# Side-chain replacements in a nanobody against bacteriophage lambda head decoration protein D

An aspartate in a surface loop marks the site examined here on bacteriophage lambda head decoration protein D, from Desulfoluna. The binder is a 125-residue nanobody (VHH), numbered sequentially rather than by an antibody scheme. All structures and effects on binding are a model's estimates, and none has been measured.

Target sequence: MQQMIKHGDVIKDRAFLGDHPVITMSGILKQGRAYVAGEVLGQVTADKKLTGLAPAASDGTQAAMAILAGDVDATASDEPCVIVAHAEAVAEGLVWPEGITAVQKAAAVAQLQAVGIYVK

Starting binder sequence: QVQLQESGGGLVQPGGSLRLSCAASGLTRFTKNMGWFRQAPGKEREFVAMIKWRGGSTDYADSVKGRFTISRDNGKNTVYLQMDSLKPEDTAVYYCAAGRASARFFRNPNFIHSWGQGTQVTVSS

Structure prediction before any mutation:
């Protein structure tokens, strides 16, 4: 018995995703700002909360591990969110942190691939 | 990057009309909405109007419904705000906005990552 992939009812806009089946999971976005669907996320090692990818950080968020599935306003508090944990993703549709270099982006793409998110 | 340039602001008497324009460059297929916000002195930037880039559906702040009309140019990356029956409380700097946040969240300026420079609209007798 296997229920691997579910489309559509958790992700309202799929423009940044390919036709491959998508696996989603729940997470917590750490307080700080508003986020849009398609943002590449890292995870704080200490508390497992999610933030935008921070290539220069050392708290765990420098490593890309998920894509945000929907818009979330975490400006005032930590907020529940849905993340894409396994998918084919459209490179042009991903949202990267301001100032990310080509080298950092390539590293992040490799990290996403290692966790089952394939950027094309 | 997305770049937005407003024009059409100015001084107008109460009851008058103005038409604002916003020329966009660098839009991608992921841009969902464009619209207008405004900021009066001492106040927070507030939503005015939005148009969905595909399908053309619109949304308005209650304070401008029936007086303002947002539209877009076919074949150009330009949006317009026709402002009729202007009142002194419409006095503000008007900002063009574009983004990929869904219509529900576009009203919240924290979801907007592409802004124009702003154009002043002053309504006074």
């Amino acid at each position: 018995m296997q229920q691997m992939i579910k489309h559509g009812d958790v992700i309202k806009d799929r423009a940044f995703l390919g036709d491959h089946p998508v696996i989603t999971m729940s997470g917590i976005l750490k307080q700080g700002r508003a986020y849009v669907a398609g943002e590449v996320l890292g995870q704080v090692t200490a508390d497992k909360k999610l933030t935008g990818l921070a290539p220069a950080a050392s708290d765990g968020t420098q490593a890309a591990m998920a894509i945000l599935a929907g818009d979330v306003d975490a400006t005032a508090s930590d907020e529940p969110c849905v993340i894409v944990a396994h998918a084919e993703a459209v490179a042009e549709g991903l949202v990267w942190p301001e100032g990310i270099t080509a080298v950092q982006k390539a590293a992040a793409v490799a990290q996403l691939q290692a966790v089952g998110i394939y950027v094309k | 990057q997305v770049q937005l340039q407003e024009s059409g602001g100015g001084l107008v008497q109460p009851g008058g009309s103005l038409r604002l324009s916003c020329a966009a460059s660098g839009l991608t297929r992921f841009t969902k909405n464009m619209g207008w916000f405004r900021q009066a002195p001492g106040k927070e930037r507030e939503f005015v109007a939005m148009i969905k880039w595909r399908g053309g559906s619109t949304d308005y702040a209650d304070s401008v419904k029936g007086r303002f009309t947002i539209s877009r140019d076919n074949g150009k990356n330009t949006v317009y705000l026709q402002m009729d029956s202007l009142k002194p409380e419409d006095t503000a700097v008007y900002y063009c906005a574009a983004g990929r946040a869904s219509a529900r969240f576009f009203r919240n300026p924290n979801f907007i990552h592409s802004w124009g420079q702003g154009t002043q609209v002053t309504v006074s007798s």

In the starting model, binder CDR3 lies along target D71, V72 and D73 and the neighbouring A34–V36 loop, while CDR1 reaches target D13, A15, F16 and the helical E92 and G93. Every replacement is made in the binder, on the running best, which is initially the starting design.

## 1. Candidate F30Q, R100I, S102H

In CDR1, F30 packs against target A15, F16, E92 and G93. In CDR3, R100 rests on target V36 and V95 and hydrogen-bonds to the A37 and G93 backbone, while S102 hydrogen-bonds to target D71. Owing to these replacements, the predicted complex weakens greatly, and they are dropped. No reliable pose emerges, perhaps because three anchors change at once.

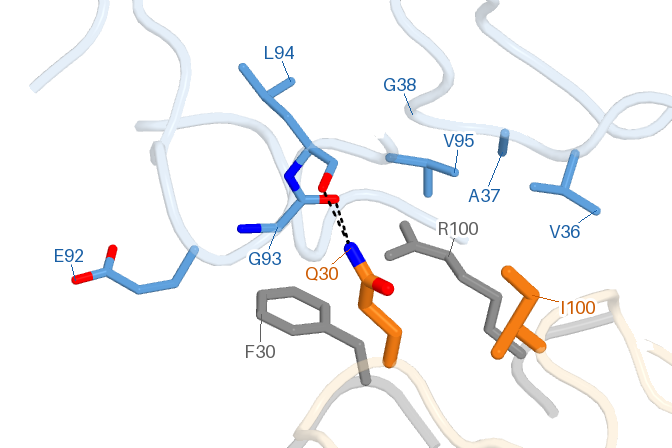
F30Q and R100I near target V36, A37, G93 and V95, with old side chains gray, new ones orange and target residues blue. Throughout, dashed lines are the polar contacts of just the one model drawn; only those that persist from model to model count as bonds in the text.

## 2. Candidate R29S, F30Y, S102A

R29 in CDR1 grazes target V90 and E92, F30 lies against A15, F16, E92 and G93, and S102 bonds to D71. The binder bearing these replacements is predicted to perform like the running best, which stays in place.

The pose shifts: S29 grazes target E92, Y30 moves onto L94 and V95, and A102 keeps the backbone bond to D71. Binder A101 and N110 gain contacts with target D71 and D73, respectively, while R100 loses its backbone bonds and K32 its packing on target D13. Gains and losses may cancel.

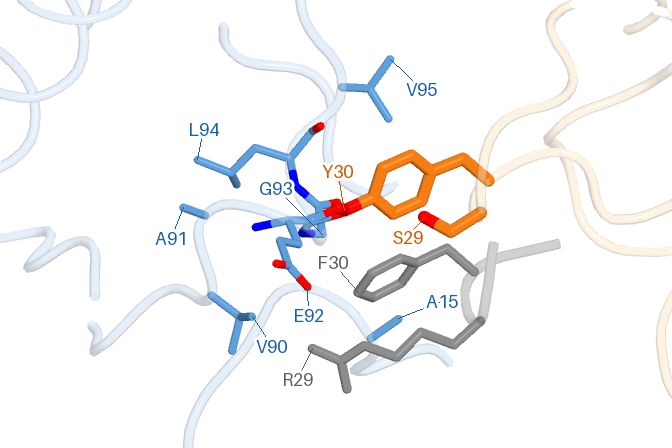
F30Y and R29S near target A15, E92, L94 and V95.

## 3. Candidate R29S, R100S, F111Y

R29 skims target V90 and E92, R100 spans V36, A37, G93 and V95, and F111 in CDR3 packs against A34, Y35 and D71–D73. Predicted binding of this variant shows a large loss relative to the running best, and it is set aside. Its placement is uncertain. Serine cannot match arginine's reach and tyrosine adds a hydroxyl at a packed position, so either could contribute.

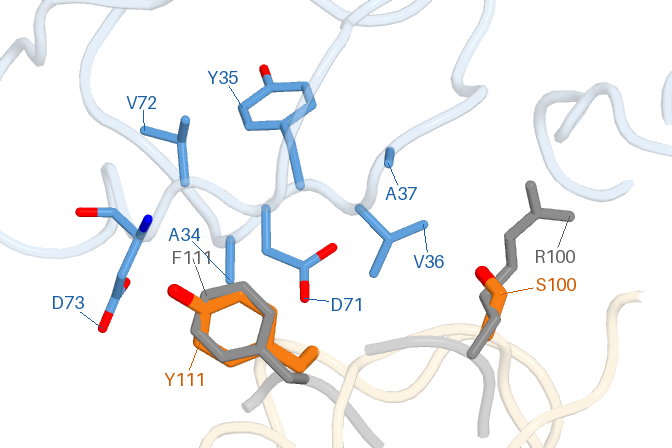
F111Y and R100S near target A34–A37 and D71–D73.

## 4. Candidate R29K, F30R, S102N

R29 lies at the edge of target V90 and E92, F30 covers A15, F16, E92 and G93, and S102 bonds to D71. What this variant does to predicted binding is improve it, and it becomes the running best.

K29 has no stable partner, and N102 keeps the backbone bond to target D71. R30 packs on target G93 and V95 and takes over the A37 and G93 backbone bonds from R100. Binder A101 now packs on target D71, and N110 bonds to D73 and T75. This rearrangement may underlie the gain, but no replacement is isolated.

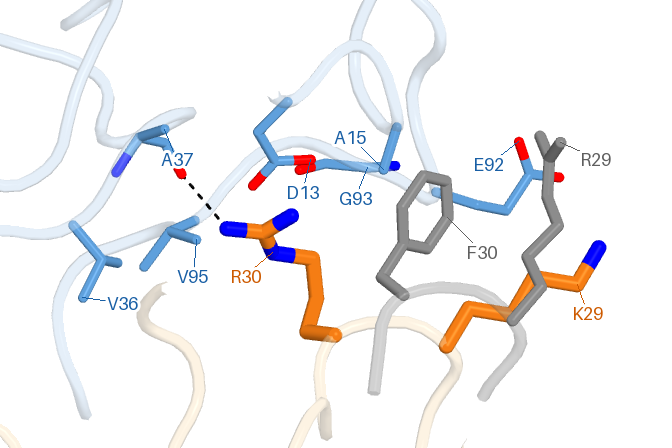
F30R and R29K near target A37, E92, G93 and V95.

## 5. Candidate N110G

N110 in CDR3 hydrogen-bonds to target D73 and T75 and packs on T75. The check on N110G flags a steep drop in predicted affinity, so asparagine stays. The model finds no dependable pose. Glycine removes the amide and loosens the backbone, and either effect could unseat the loop.

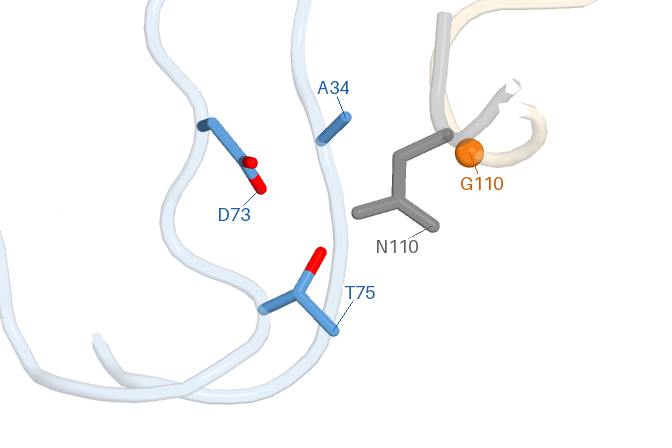
N110G near target A34, D73 and T75.

## 6. Candidate R30K, N108D, N110R

R30 bonds to the target A37 and G93 backbone and packs on G93 and V95. N108 in CDR3 bonds to target D73, and N110 to D73 and T75. Owing to this combination, the modelled complex weakens sharply, and the running best is retained. No pose is convincing. D108 could repel target D73 and R110 may be too long, although the shift to lysine could also matter.

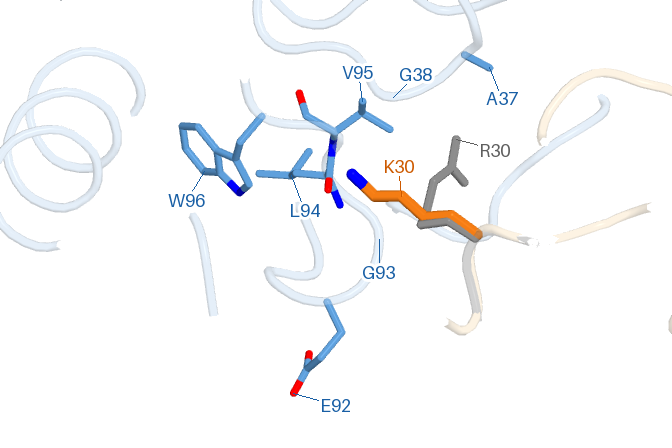
R30K, with the variant laid onto the earlier design's pose, near target A37, G93, L94 and V95.

## 7. Candidate R30F, N102S, F105Y

R30 engages target A37, G93 and V95, N102 makes a backbone bond to D71, and F105 in CDR3 packs on D71. The binder bearing these replacements is predicted to underperform the running best and is not kept.

S102 and Y105 still contact target D71, but F30 returns to A15, F16, E92 and G93. R100 regains its original bonds, while A101 loses its packing and N110 its hydrogen bonds. Reverting to the starting arrangement plausibly explains the decline.

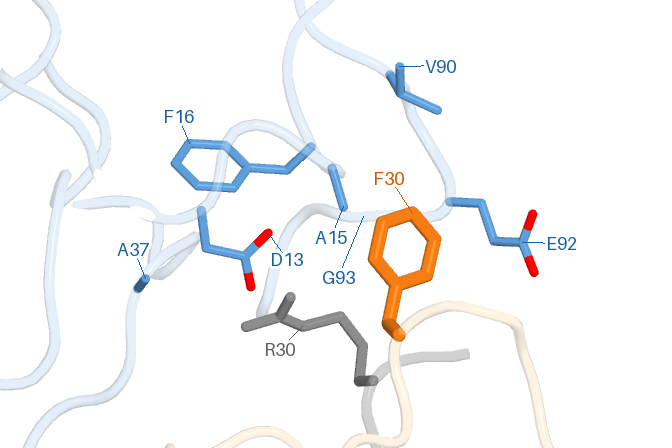
R30F near target A15, F16, E92 and G93.

## 8. Candidate A101N

A101 in CDR3 packs against target D71. Binding is modelled for A101N, and the result is a large loss, so alanine is retained. The variant has no well-defined pose, suggesting that the space beside target D71 takes a methyl group but not a larger, polar amide.

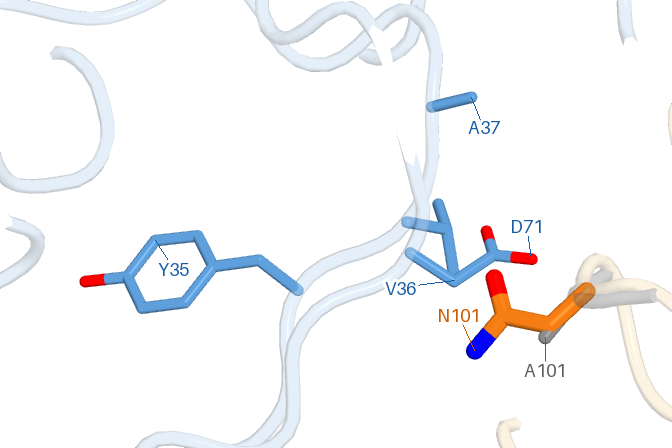
A101N, with the variant laid onto the earlier design's pose, near target Y35–A37 and D71.

## 9. Candidate N102D, F105M

N102 bonds through its backbone to target D71, and F105 packs on the same residue. The expected effect of this pair is to improve binding, and both replacements are carried forward.

D102 and M105 preserve these contacts, and binder K29 gains a salt bridge to target E92. A backbone bond can persist with different side chains, and flexible methionine may fit better than a ring. The contacts do not explain why an acid is accepted near target D71.

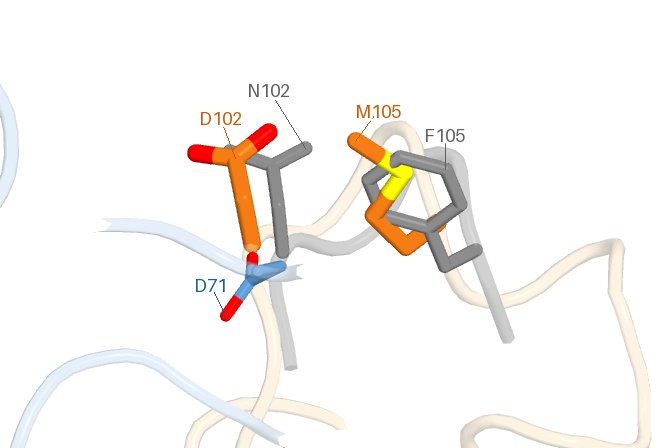
N102D and F105M beside target D71.

## 10. Candidate R30L

In the running best, R30 now bonds to the target L94 backbone and packs on V95. The check on R30L flags a rise in predicted affinity, making this the new running best. L30 gives up the hydrogen bond and packs on target G93 and V95. A medium-sized aliphatic side chain probably suits this nonpolar patch and avoids the cost of partly burying a charge.

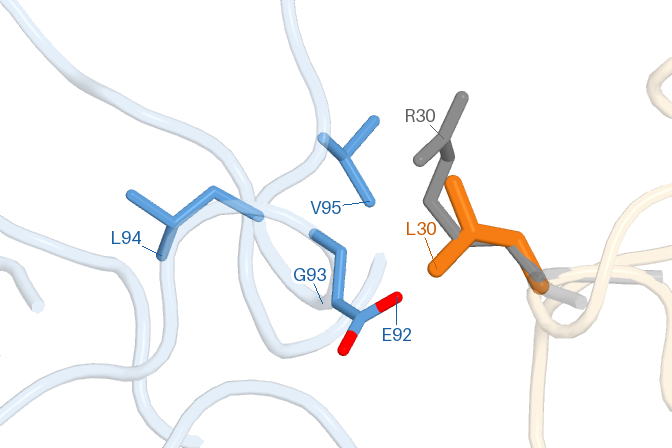
R30L near target E92–V95.

## 11. Candidate R100Y, A101F, M105Y

R100 now only brushes target V36 and V95, while A101 and M105 pack on D71. Owing to the three aromatic replacements, the predicted complex weakens markedly, and none is adopted. The binder cannot be placed with confidence. Crowding is a likely cause, consistent with the earlier result for A101N.

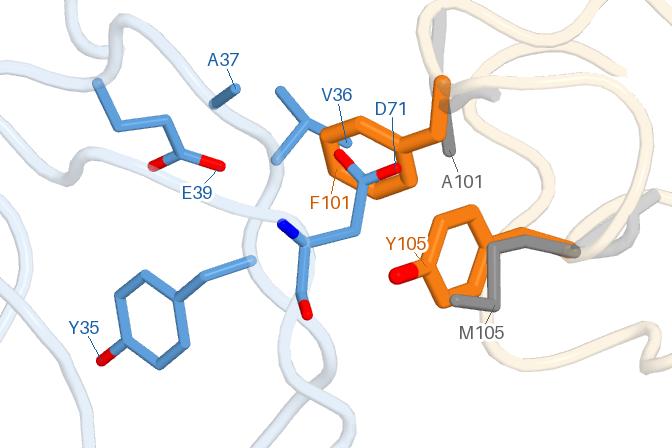
M105Y and A101F, with the variant laid onto the earlier design's pose, near target Y35–A37 and D71.

## 12. Candidate R100G, N108P, F111L

R100 lightly touches target V36 and V95, N108 bonds to D73, and F111 packs on A34 and D71–D73. The binder bearing these replacements is predicted to fall far below the running best and is discarded. No credible pose remains. Glycine and proline may reshape CDR3, proline cannot donate a hydrogen bond, and leucine offers less packing surface.

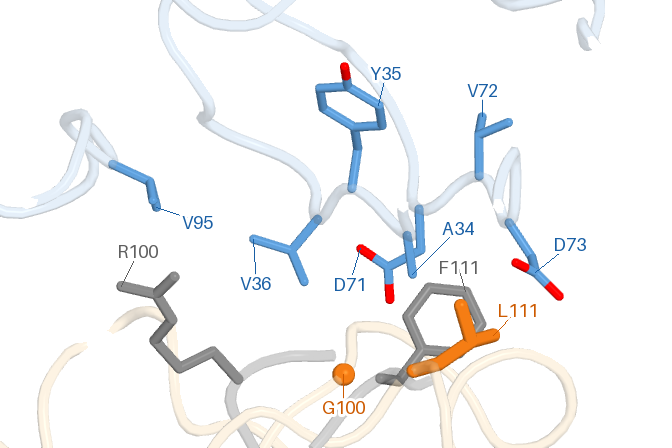
F111L and R100G near target A34, V36, D71–D73 and V95.

## 13. Candidate R100N, D102N, F111Y

R100 skims target V36 and V95, D102 makes the backbone bond to D71, and F111 covers A34 and D71–D73. Computed binding for this variant shows a large loss, leaving the running best unchanged. The pose is again unresolved. Since N102 is accommodated in earlier designs, suspicion falls on positions 100 and 111, which this candidate cannot separate.

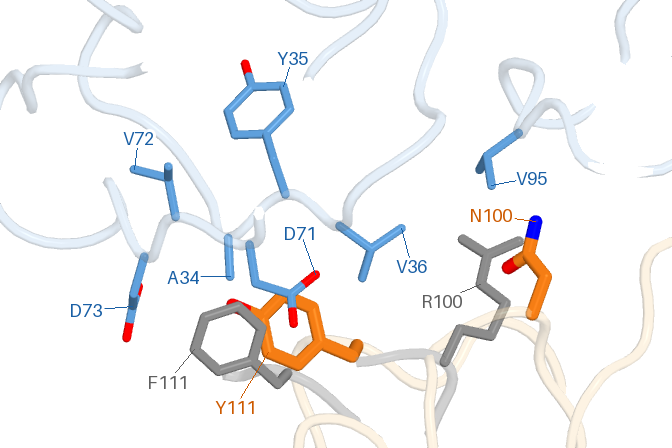
F111Y and R100N near target A34, V36, D71–D73 and V95.

## 14. Candidate L30T, F111L

L30 packs on target G93 and V95, and F111 on A34 and D71–D73. What this pair does to predicted binding is reduce it greatly, and neither replacement is kept. T30 retains only target V95 and L111 only A34, although binder R100 gains packing on target V36. Both smaller side chains appear to leave their patches underfilled.

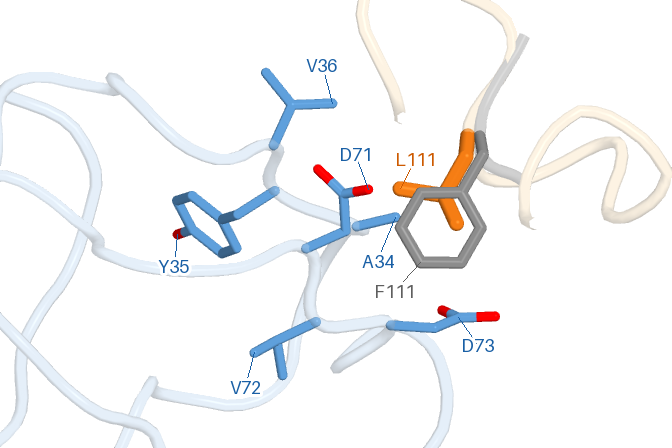
F111L near target A34 and D71–D73.

## 15. Candidate D102S, A103S, M105Y

D102 bonds through its backbone to target D71, M105 packs on it, and A103 in CDR3 has no stable target partner. The check on this variant flags lower predicted affinity, so the running best stands. S102 and Y105 keep the same contacts and S103 makes no lasting one, leaving the decline unexplained.

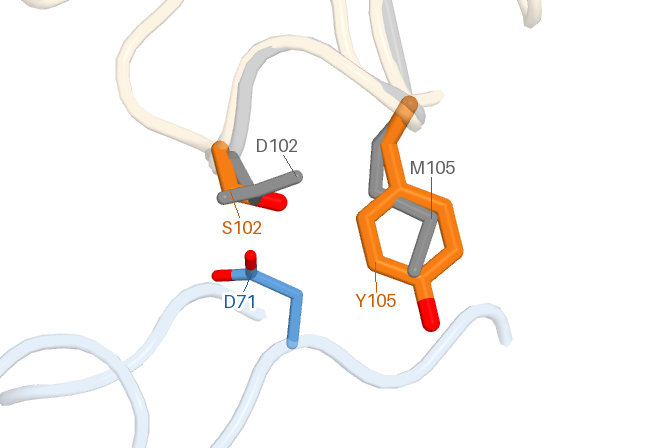
D102S and M105Y beside target D71.

## What the target wants from a binder

The best design overall is candidate 10, which differs from the start by R29K, F30L, S102D and F105M. It is predicted to bind far better than the start, through a confidently modelled interface.

Final binder sequence: QVQLQESGGGLVQPGGSLRLSCAASGLTKLTKNMGWFRQAPGKEREFVAMIKWRGGSTDYADSVKGRFTISRDNGKNTVYLQMDSLKPEDTAVYYCAAGRADARMFRNPNFIHSWGQGTQVTVSS

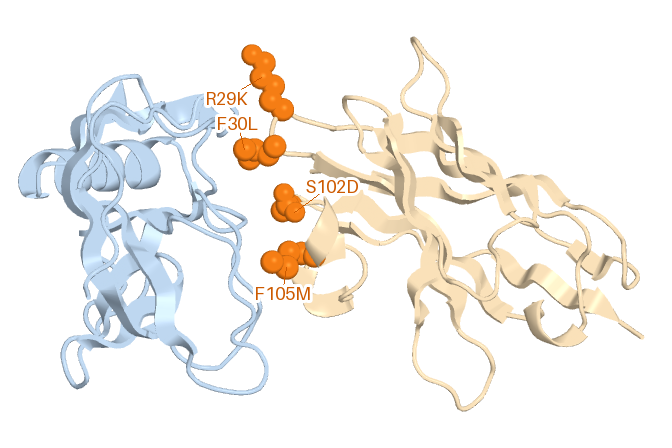
The whole final complex, with the target pale blue, the binder pale orange and side chains that differ from the start as orange spheres.

The predictions favor a CDR3 fitted closely to target D71–T75. Around target D71, they favor small A101, a backbone hydrogen bond from position 102 and packing from position 105; D102 and M105 do best there, though their gain is seen only as a pair. The amides of N108 and N110 suit target D73, with N110 also reaching T75, and the F111 ring covers target A34 and D71–D73. In CDR1, the preferred partner for target G93 and V95 is nonpolar leucine at position 30.

The clearest changes to avoid are asparagine at 101 and glycine at 110, each of which causes a large predicted loss alone. Replacing R100, N108 or F111, or placing tyrosine at 105, always accompanies a predicted loss, but only alongside other replacements. The predictions therefore favor keeping these residues, including R100 despite its sparse final contacts, without establishing their individual contributions.